# Editing a nanobody against PaaC

The target was phenylacetate-CoA oxygenase subunit PaaC, from bacteria.

Target sequence: MSTPLFSYLLRHGDNALILAQQLAAWTGKGPILEEDLALANVSLDLLGEARLWLSLAGELEGRGRDEDALAMRRDAAEFRNLLLVEQPNGDFADTMVRQFLFDAWHLPLMRALTRSSDTRIAEIARGTAKEAAYHLERSREWVIRLGDGTEESHQRSAAALNRLWPYTGELFESDAIEAELASEGLATDPAVLRLPWRTTVLDTLAEATLDLPMDAWMQSGGRSGRHGEHLSYLLGEMQYLERLHPGLKW

Starting nanobody, numbered sequentially along the chain: QVQLQESGGGLVQAGGSLRLSCAASGSIFNVEAEGWYRQAPGKEREFVAGIESDGTTEYADSVKGRFTISRDNAKNTVYLQMNSLKPEDTAVYYCAVIKILRINYPTGTTRYGLYWGQGTQVTVSS

The two are predicted to dock like this:
Amino acid sequence: MSTPLFSYLLRHGDNALILAQQLAAWTGKGPILEEDLALANVSLDLLGEARLWLSLAGELEGRGRDEDALAMRRDAAEFRNLLLVEQPNGDFADTMVRQFLFDAWHLPLMRALTRSSDTRIAEIARGTAKEAAYHLERSREWVIRLGDGTEESHQRSAAALNRLWPYTGELFESDAIEAELASEGLATDPAVLRLPWRTTVLDTLAEATLDLPMDAWMQSGGRSGRHGEHLSYLLGEMQYLERLHPGLKW
Amino acid sequence: QVQLQESGGGLVQAGGSLRLSCAASGSIFNVEAEGWYRQAPGKEREFVAGIESDGTTEYADSVKGRFTISRDNAKNTVYLQMNSLKPEDTAVYYCAVIKILRINYPTGTTRYGLYWGQGTQVTVSS
Repeated sequence: MSTPLFSYLLRHGDNALILAQQLAAWTGKGPILEEDLALANVSLDLLGEARLWLSLAGELEGRGRDEDALAMRRDAAEFRNLLLVEQPNGDFADTMVRQFLFDAWHLPLMRALTRSSDTRIAEIARGTAKEAAYHLERSREWVIRLGDGTEESHQRSAAALNRLWPYTGELFESDAIEAELASEGLATDPAVLRLPWRTTVLDTLAEATLDLPMDAWMQSGGRSGRHGEHLSYLLGEMQYLERLHPGLKW
Repeated sequence: QVQLQESGGGLVQAGGSLRLSCAASGSIFNVEAEGWYRQAPGKEREFVAGIESDGTTEYADSVKGRFTISRDNAKNTVYLQMNSLKPEDTAVYYCAVIKILRINYPTGTTRYGLYWGQGTQVTVSS
């Protein structure tokens, strides 16, 4: 088994898992019932994706860790998610802008992975791409509504974009893991996603009447296990009941 | 305002070559990136190739090694050389340009413009 392939699968599984957990935290908090249901549905889609990536990762690792063990019994330093997905929910604008920046990357990535030489990766990507298209349509629409809405919603979405922008550079970083798998046809070079991502983002921001932040020092390291304090909080919330009552449904 | 005009599309046999051109006119200063996208019937528009202002190029996996993007700054024209064409390359090909419209120094923000051409048909027969 290739150690790079296991790490790669963890990256995708951990992205989906952490983002699903973030969205699930909105359940019962919103004043808009229909949006609570939509967020819950996107969260469930991402959780389903995470289970598929982590199940495959566990099989390839060959150490008896299934998707539940990988999700519930790893410490923060073992997680390989993007820093973008672990940024705090903030207000609704923060959550929708984070979702949009992720979705604009996630969809073209899943479409590219449908061509993976590994048929298991290609099949997961094929199913995920359908869901990712809907997620992007929804998050794009919300960014437009918030940006071209009231003065207050515009200011909140602009501030969210400023806060989240430093976490977008990591999306396109090609490291030894990504480069090796791309050369073998198992994955795609993340650098090729930059222009399609940027095109989608600029098209949406223009319609939202939002300006792009000036370039910032880009943050990195989540895919290598270096995370902020908020991830540890999220893992504590997510993993608490499982650690106290392994296998018990609530 | 930027106007983009694609040319060079047509019908070609599998294994053949075509060169697409995208001529830009109007307010063409501060162009940051240019690219080619394609859309087959019933499918979403997909990225093909891009070139940034610093000359950095990127290619979709499906075309890497077969297609080459280049720019002639004197003619304000971007080219897509398509070699070893396959039937699955059949699509309408669109040129796109990203340019800086305004820099707001007090807020530290930049307004970008995204412009599309009308597209040119490429048909690859077996």

Every structure and effect described here was computed, not measured.

## Trial 1

Ile100Pro improved predicted binding and was carried forward. Neither side chain at this CDR3 position made steady contact with the target. Elsewhere, binder Glu32 gained packing against target Arg198, while binder Ser62 lost it against target Arg115. Proline restricts the backbone and may have steadied the loop.

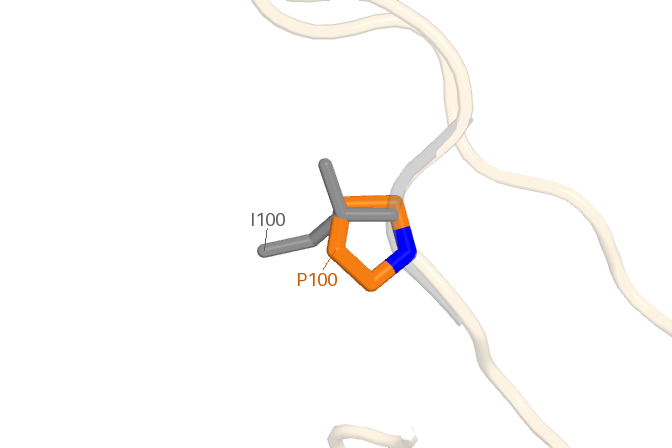
Ile100Pro, with no target residue near enough to draw; close-ups show old side chains in gray, new ones in orange and target residues in blue. Only one of the repeated predictions is pictured each time, with dashes for its possible hydrogen bonds; the description keeps to bonds found in a majority of the models.

## Trial 2

With Tyr112Glu in CDR3, predicted affinity fell sharply, and no reliable binding pose emerged. The tyrosine had packed against target Leu202 and Leu212. A charged carboxylate was probably a poor substitute for an aromatic ring on this hydrophobic patch.

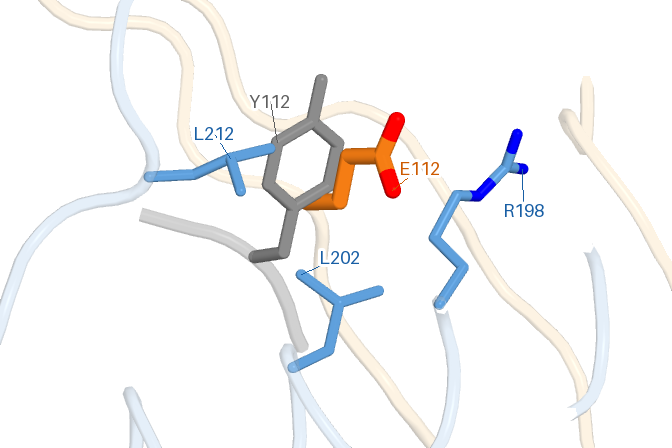
Tyr112Glu with target Arg198, Leu202 and Leu212.

## Trial 3

The Ile51Arg/Thr109Ile/Arg111Glu variant was predicted to bind far more weakly and could not be docked with confidence. In the parent sequence, CDR2 Ile51 had only grazed target Leu195. In CDR3, Thr109 had hydrogen-bonded to target Asp211, and Arg111 had formed a salt bridge with it. Reversing that charge plausibly caused repulsion, although no edit was tested alone.

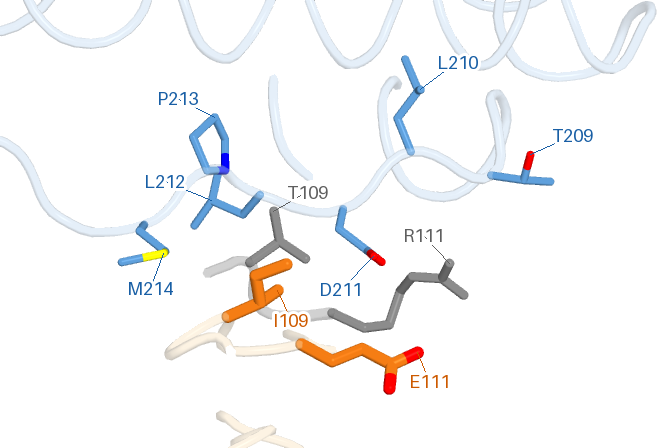
Thr109Ile and Arg111Glu with target Asp211, Leu212 and their neighbors.

## Trial 4

For Glu34Lys, the prediction was much worse binding, with no dependable pose. This CDR1 glutamate had hardly touched target Leu195, so its contacts did not explain the loss.

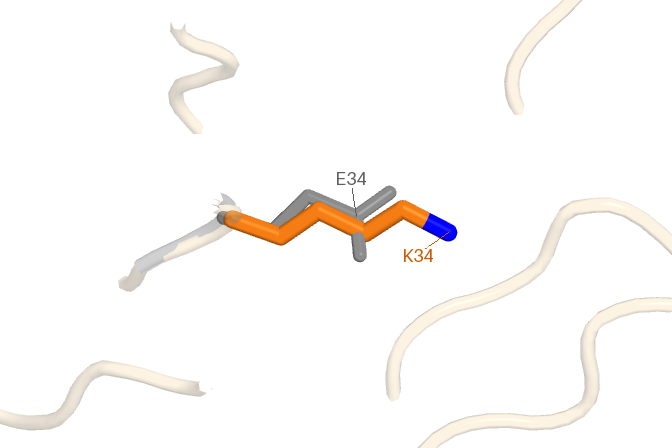
Glu34Lys, with no target residue near enough to draw.

## Trial 5

Ile51Met was about equivalent to the parent sequence in predicted binding and was not kept. Both hydrophobic side chains merely brushed target Leu195, leaving this CDR2 position at the margin of the interface.

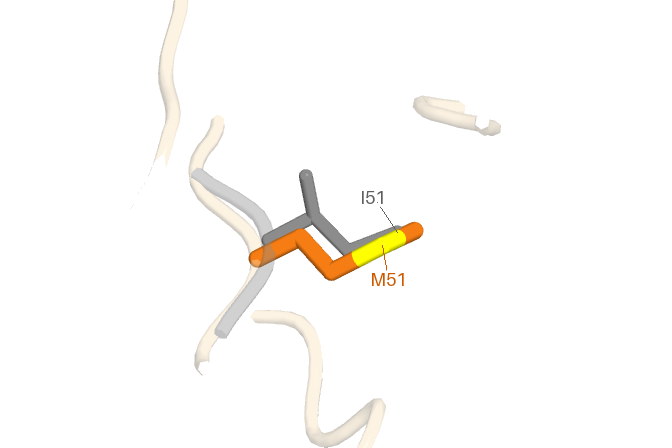
Ile51Met, with no target residue in drawing range.

## Trial 6

When Thr110Val was introduced, predicted affinity rose greatly, and the variant became the parent sequence. This CDR3 position kept its backbone hydrogen bond to target Leu212 and gained packing against target Met214. Valine resembles threonine in shape but has a methyl in place of the hydroxyl, which probably suited the nonpolar methionine. Elsewhere, binder Glu52 gained a salt bridge to target Arg194, and binder Tyr112 regained a hydrogen bond to target Arg198 seen in the starting design.

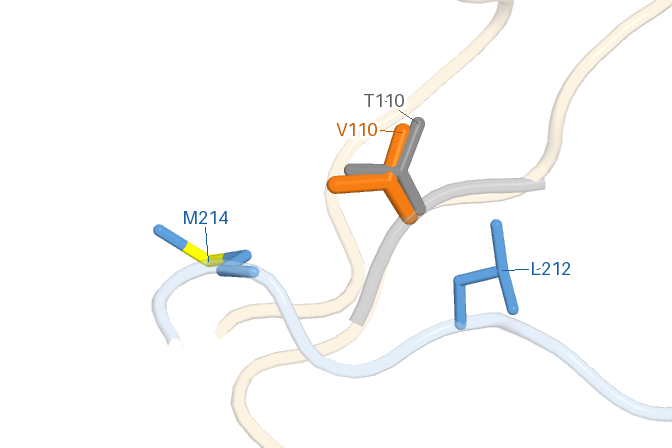
Thr110Val with target Leu212 and Met214.

## Trial 7

Overall, Tyr59Ile/Arg111Lys/Tyr112Lys bound far more weakly in the prediction, and its pose was uncertain. CDR2 Tyr59 had made only glancing contact with target Val192. Lysine at binder position 111 preserved the charge that had paired with target Asp211, but lysine at 112 removed the ring lying against target Leu202 and Leu212 and the hydroxyl bonded to Arg198. Given trial 2, losing Tyr112 was the likeliest cause, though not an isolated one.

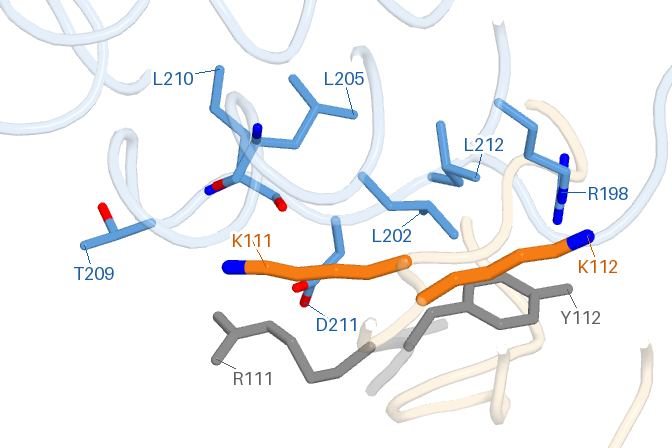
Tyr112Lys and Arg111Lys, laid onto the parent's pose, with target Arg198, Leu202, Asp211 and Leu212.

## Trial 8

Glu52Phe/Thr109Val/Tyr112Glu was predicted to be much worse, yielding no trustworthy complex. It removed the charge with which CDR2 Glu52 had bridged to target Arg194 and altered Thr109, which had rested against target Asp211 and Leu212. Because Tyr112Glu alone had already been very damaging, little could be inferred about the other edits.

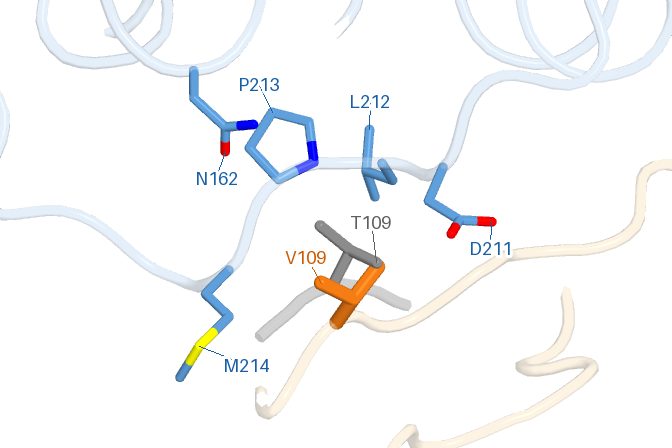
Thr109Val with target Asn162 and Asp211 through Met214.

## Trial 9

Thr56Ser/Glu58Tyr/Pro106Ala improved on the parent sequence in predicted binding, and all three edits were carried forward. Binder positions 56 in CDR2 and 106 in CDR3 lacked steady target contacts before and after. CDR2 Glu58 had packed against target Ala191 and Val192 while lying near the like-charged Asp189. The neutral tyrosine kept only the Ala191 contact. Relief of repulsion may have helped, but the edits were not tested separately.

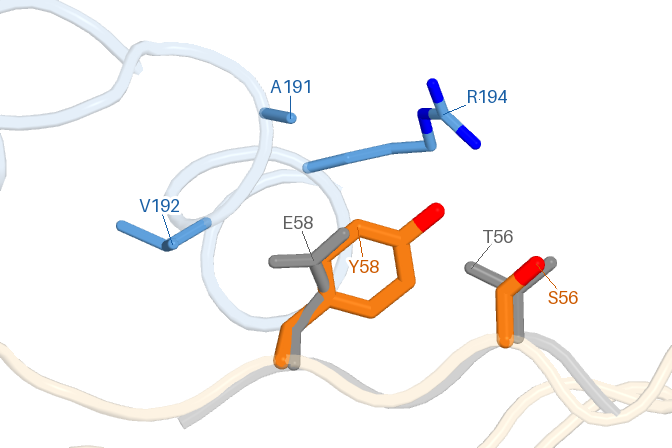
Glu58Tyr and Thr56Ser with target Ala191, Val192 and Arg194.

## Trial 10

With Ile103Leu/Gly108Pro/Thr109Asn in CDR3, predicted affinity dropped steeply. Leu103 lost the isoleucine's packing against target Met214. Pro108 packed against that methionine but lost the glycine's backbone hydrogen bond to it, perhaps because proline has no amide hydrogen to donate. Asn109 added hydrogen bonds to target Asn162 and the Asp211 backbone, along with wider packing. These gains apparently did not offset the losses, although no single edit could be blamed.

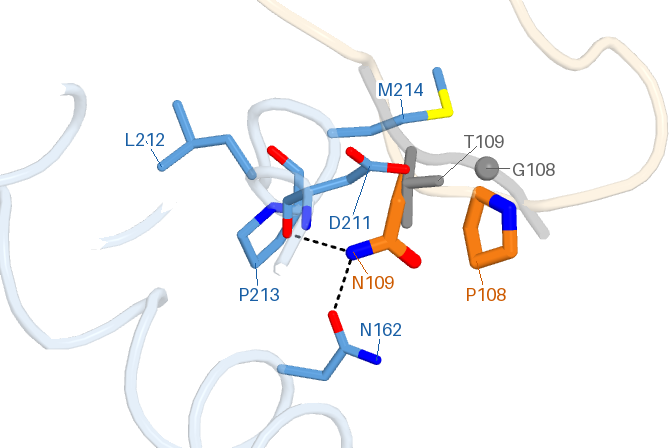
Thr109Asn and Gly108Pro with target Asn162 and Asp211 through Met214.

## Trial 11

The Gly108Leu variant was predicted to bind about as well as the parent sequence and was not adopted. Leucine preserved the backbone hydrogen bond to target Met214 and added packing against it. Together with trial 10, this suggested that the backbone bond mattered more here than side-chain contact.

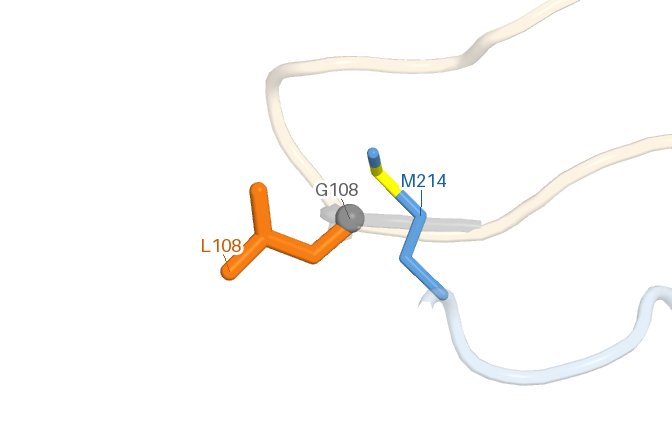
Gly108Leu with target Met214.

## Trial 12

For Thr109Leu, the prediction was no appreciable difference, and threonine was retained. Packing shifted from target Leu212 to Asp211, apparently an even exchange that did not require a hydroxyl at this CDR3 position.

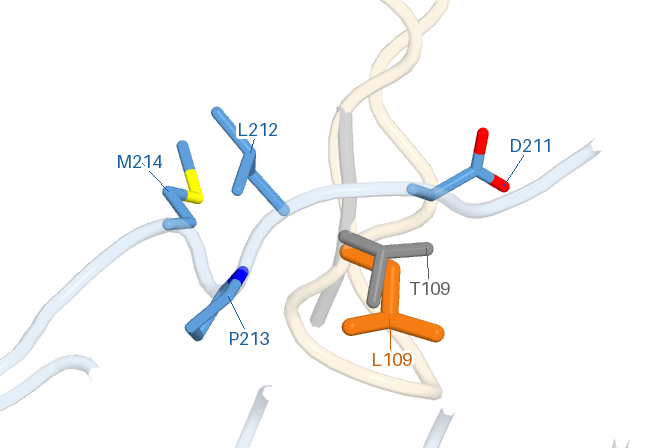
Thr109Leu with target Asp211 through Met214.

## Trial 13

Asp54Ser left predicted binding essentially unchanged and was not kept. Neither residue at this CDR2 position touched the target consistently, so the lost charge probably had little role in the interface.

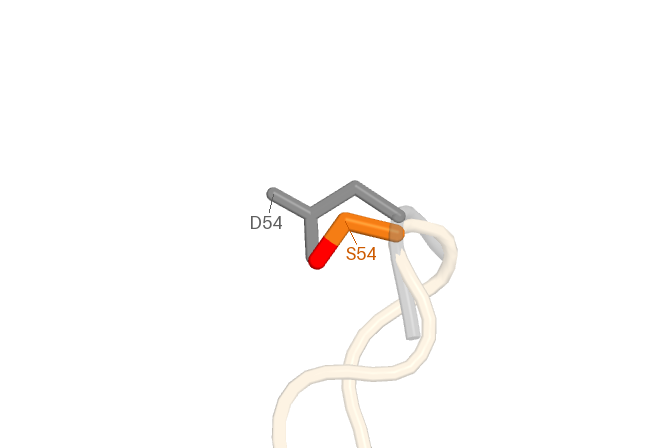
Asp54Ser, with no target residue close enough to show.

## Trial 14

When Ala33Phe/Glu34Ile/Gly35Pro was introduced into CDR1, predicted affinity fell greatly. Phe33 packed against target Leu195 and Arg198, where alanine had only skimmed Leu195. Position 34 had no steady contact in either form, and Pro35 newly grazed target Thr199. The contacts did not account for the decline; the edits may have distorted the nanobody's own structure.

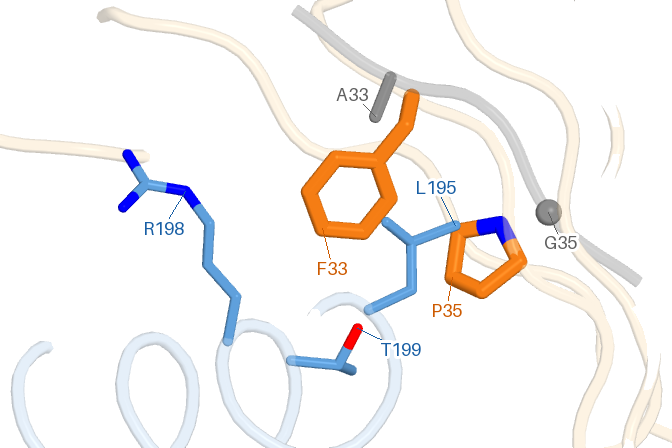
Ala33Phe and Gly35Pro with target Leu195, Arg198 and Thr199.

## The final design

The best design, Thr56Ser/Glu58Tyr/Ile100Pro/Pro106Ala/Thr110Val, came from trial 9. It had a confidently modelled interface and was predicted to bind far better than the starting nanobody.

Final sequence: QVQLQESGGGLVQAGGSLRLSCAASGSIFNVEAEGWYRQAPGKEREFVAGIESDGSTYYADSVKGRFTISRDNAKNTVYLQMNSLKPEDTAVYYCAVIKPLRINYATGTVRYGLYWGQGTQVTVSS

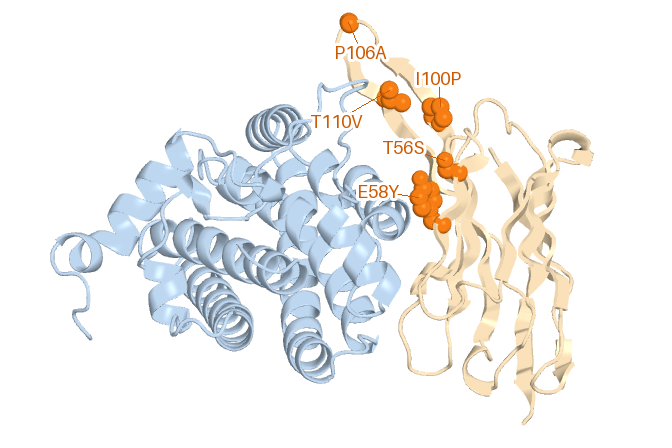
The final complex, with the target in pale blue, the binder in pale orange and side chains that differ from the start as orange spheres.

## What the target wants from a binder

The predictions favored a CDR3 that paired its backbone with the target's Asp211–Met214 loop, through binder positions 108 and 110, and placed nonpolar side chains around Met214. Valine at 110 was a large single-edit gain, and binder Ile103 and Tyr105 also packed there. Binder Tyr112 appeared central, with its ring against target Leu202 and Leu212 and its hydrogen bond to Arg198. Leucine was tolerated at binder position 108 or 109.

The favored design also matched charges, pairing binder Glu32, Glu44 and Glu52 with target Arg198, Arg111 and Arg194, respectively, and binder Arg111 with target Asp211. Binder Tyr37, Phe47, Ile98, Leu114 and Trp116 covered the target helix from Leu195 to Asp203, though these were never varied.

The predictions argued against a charged residue at binder position 112 and against lysine at 34. Less certainly, since these edits came in groups, they disfavored an acid facing target Asp211 or Asp189, proline at binder position 108, and extensive changes to binder residues 33–35.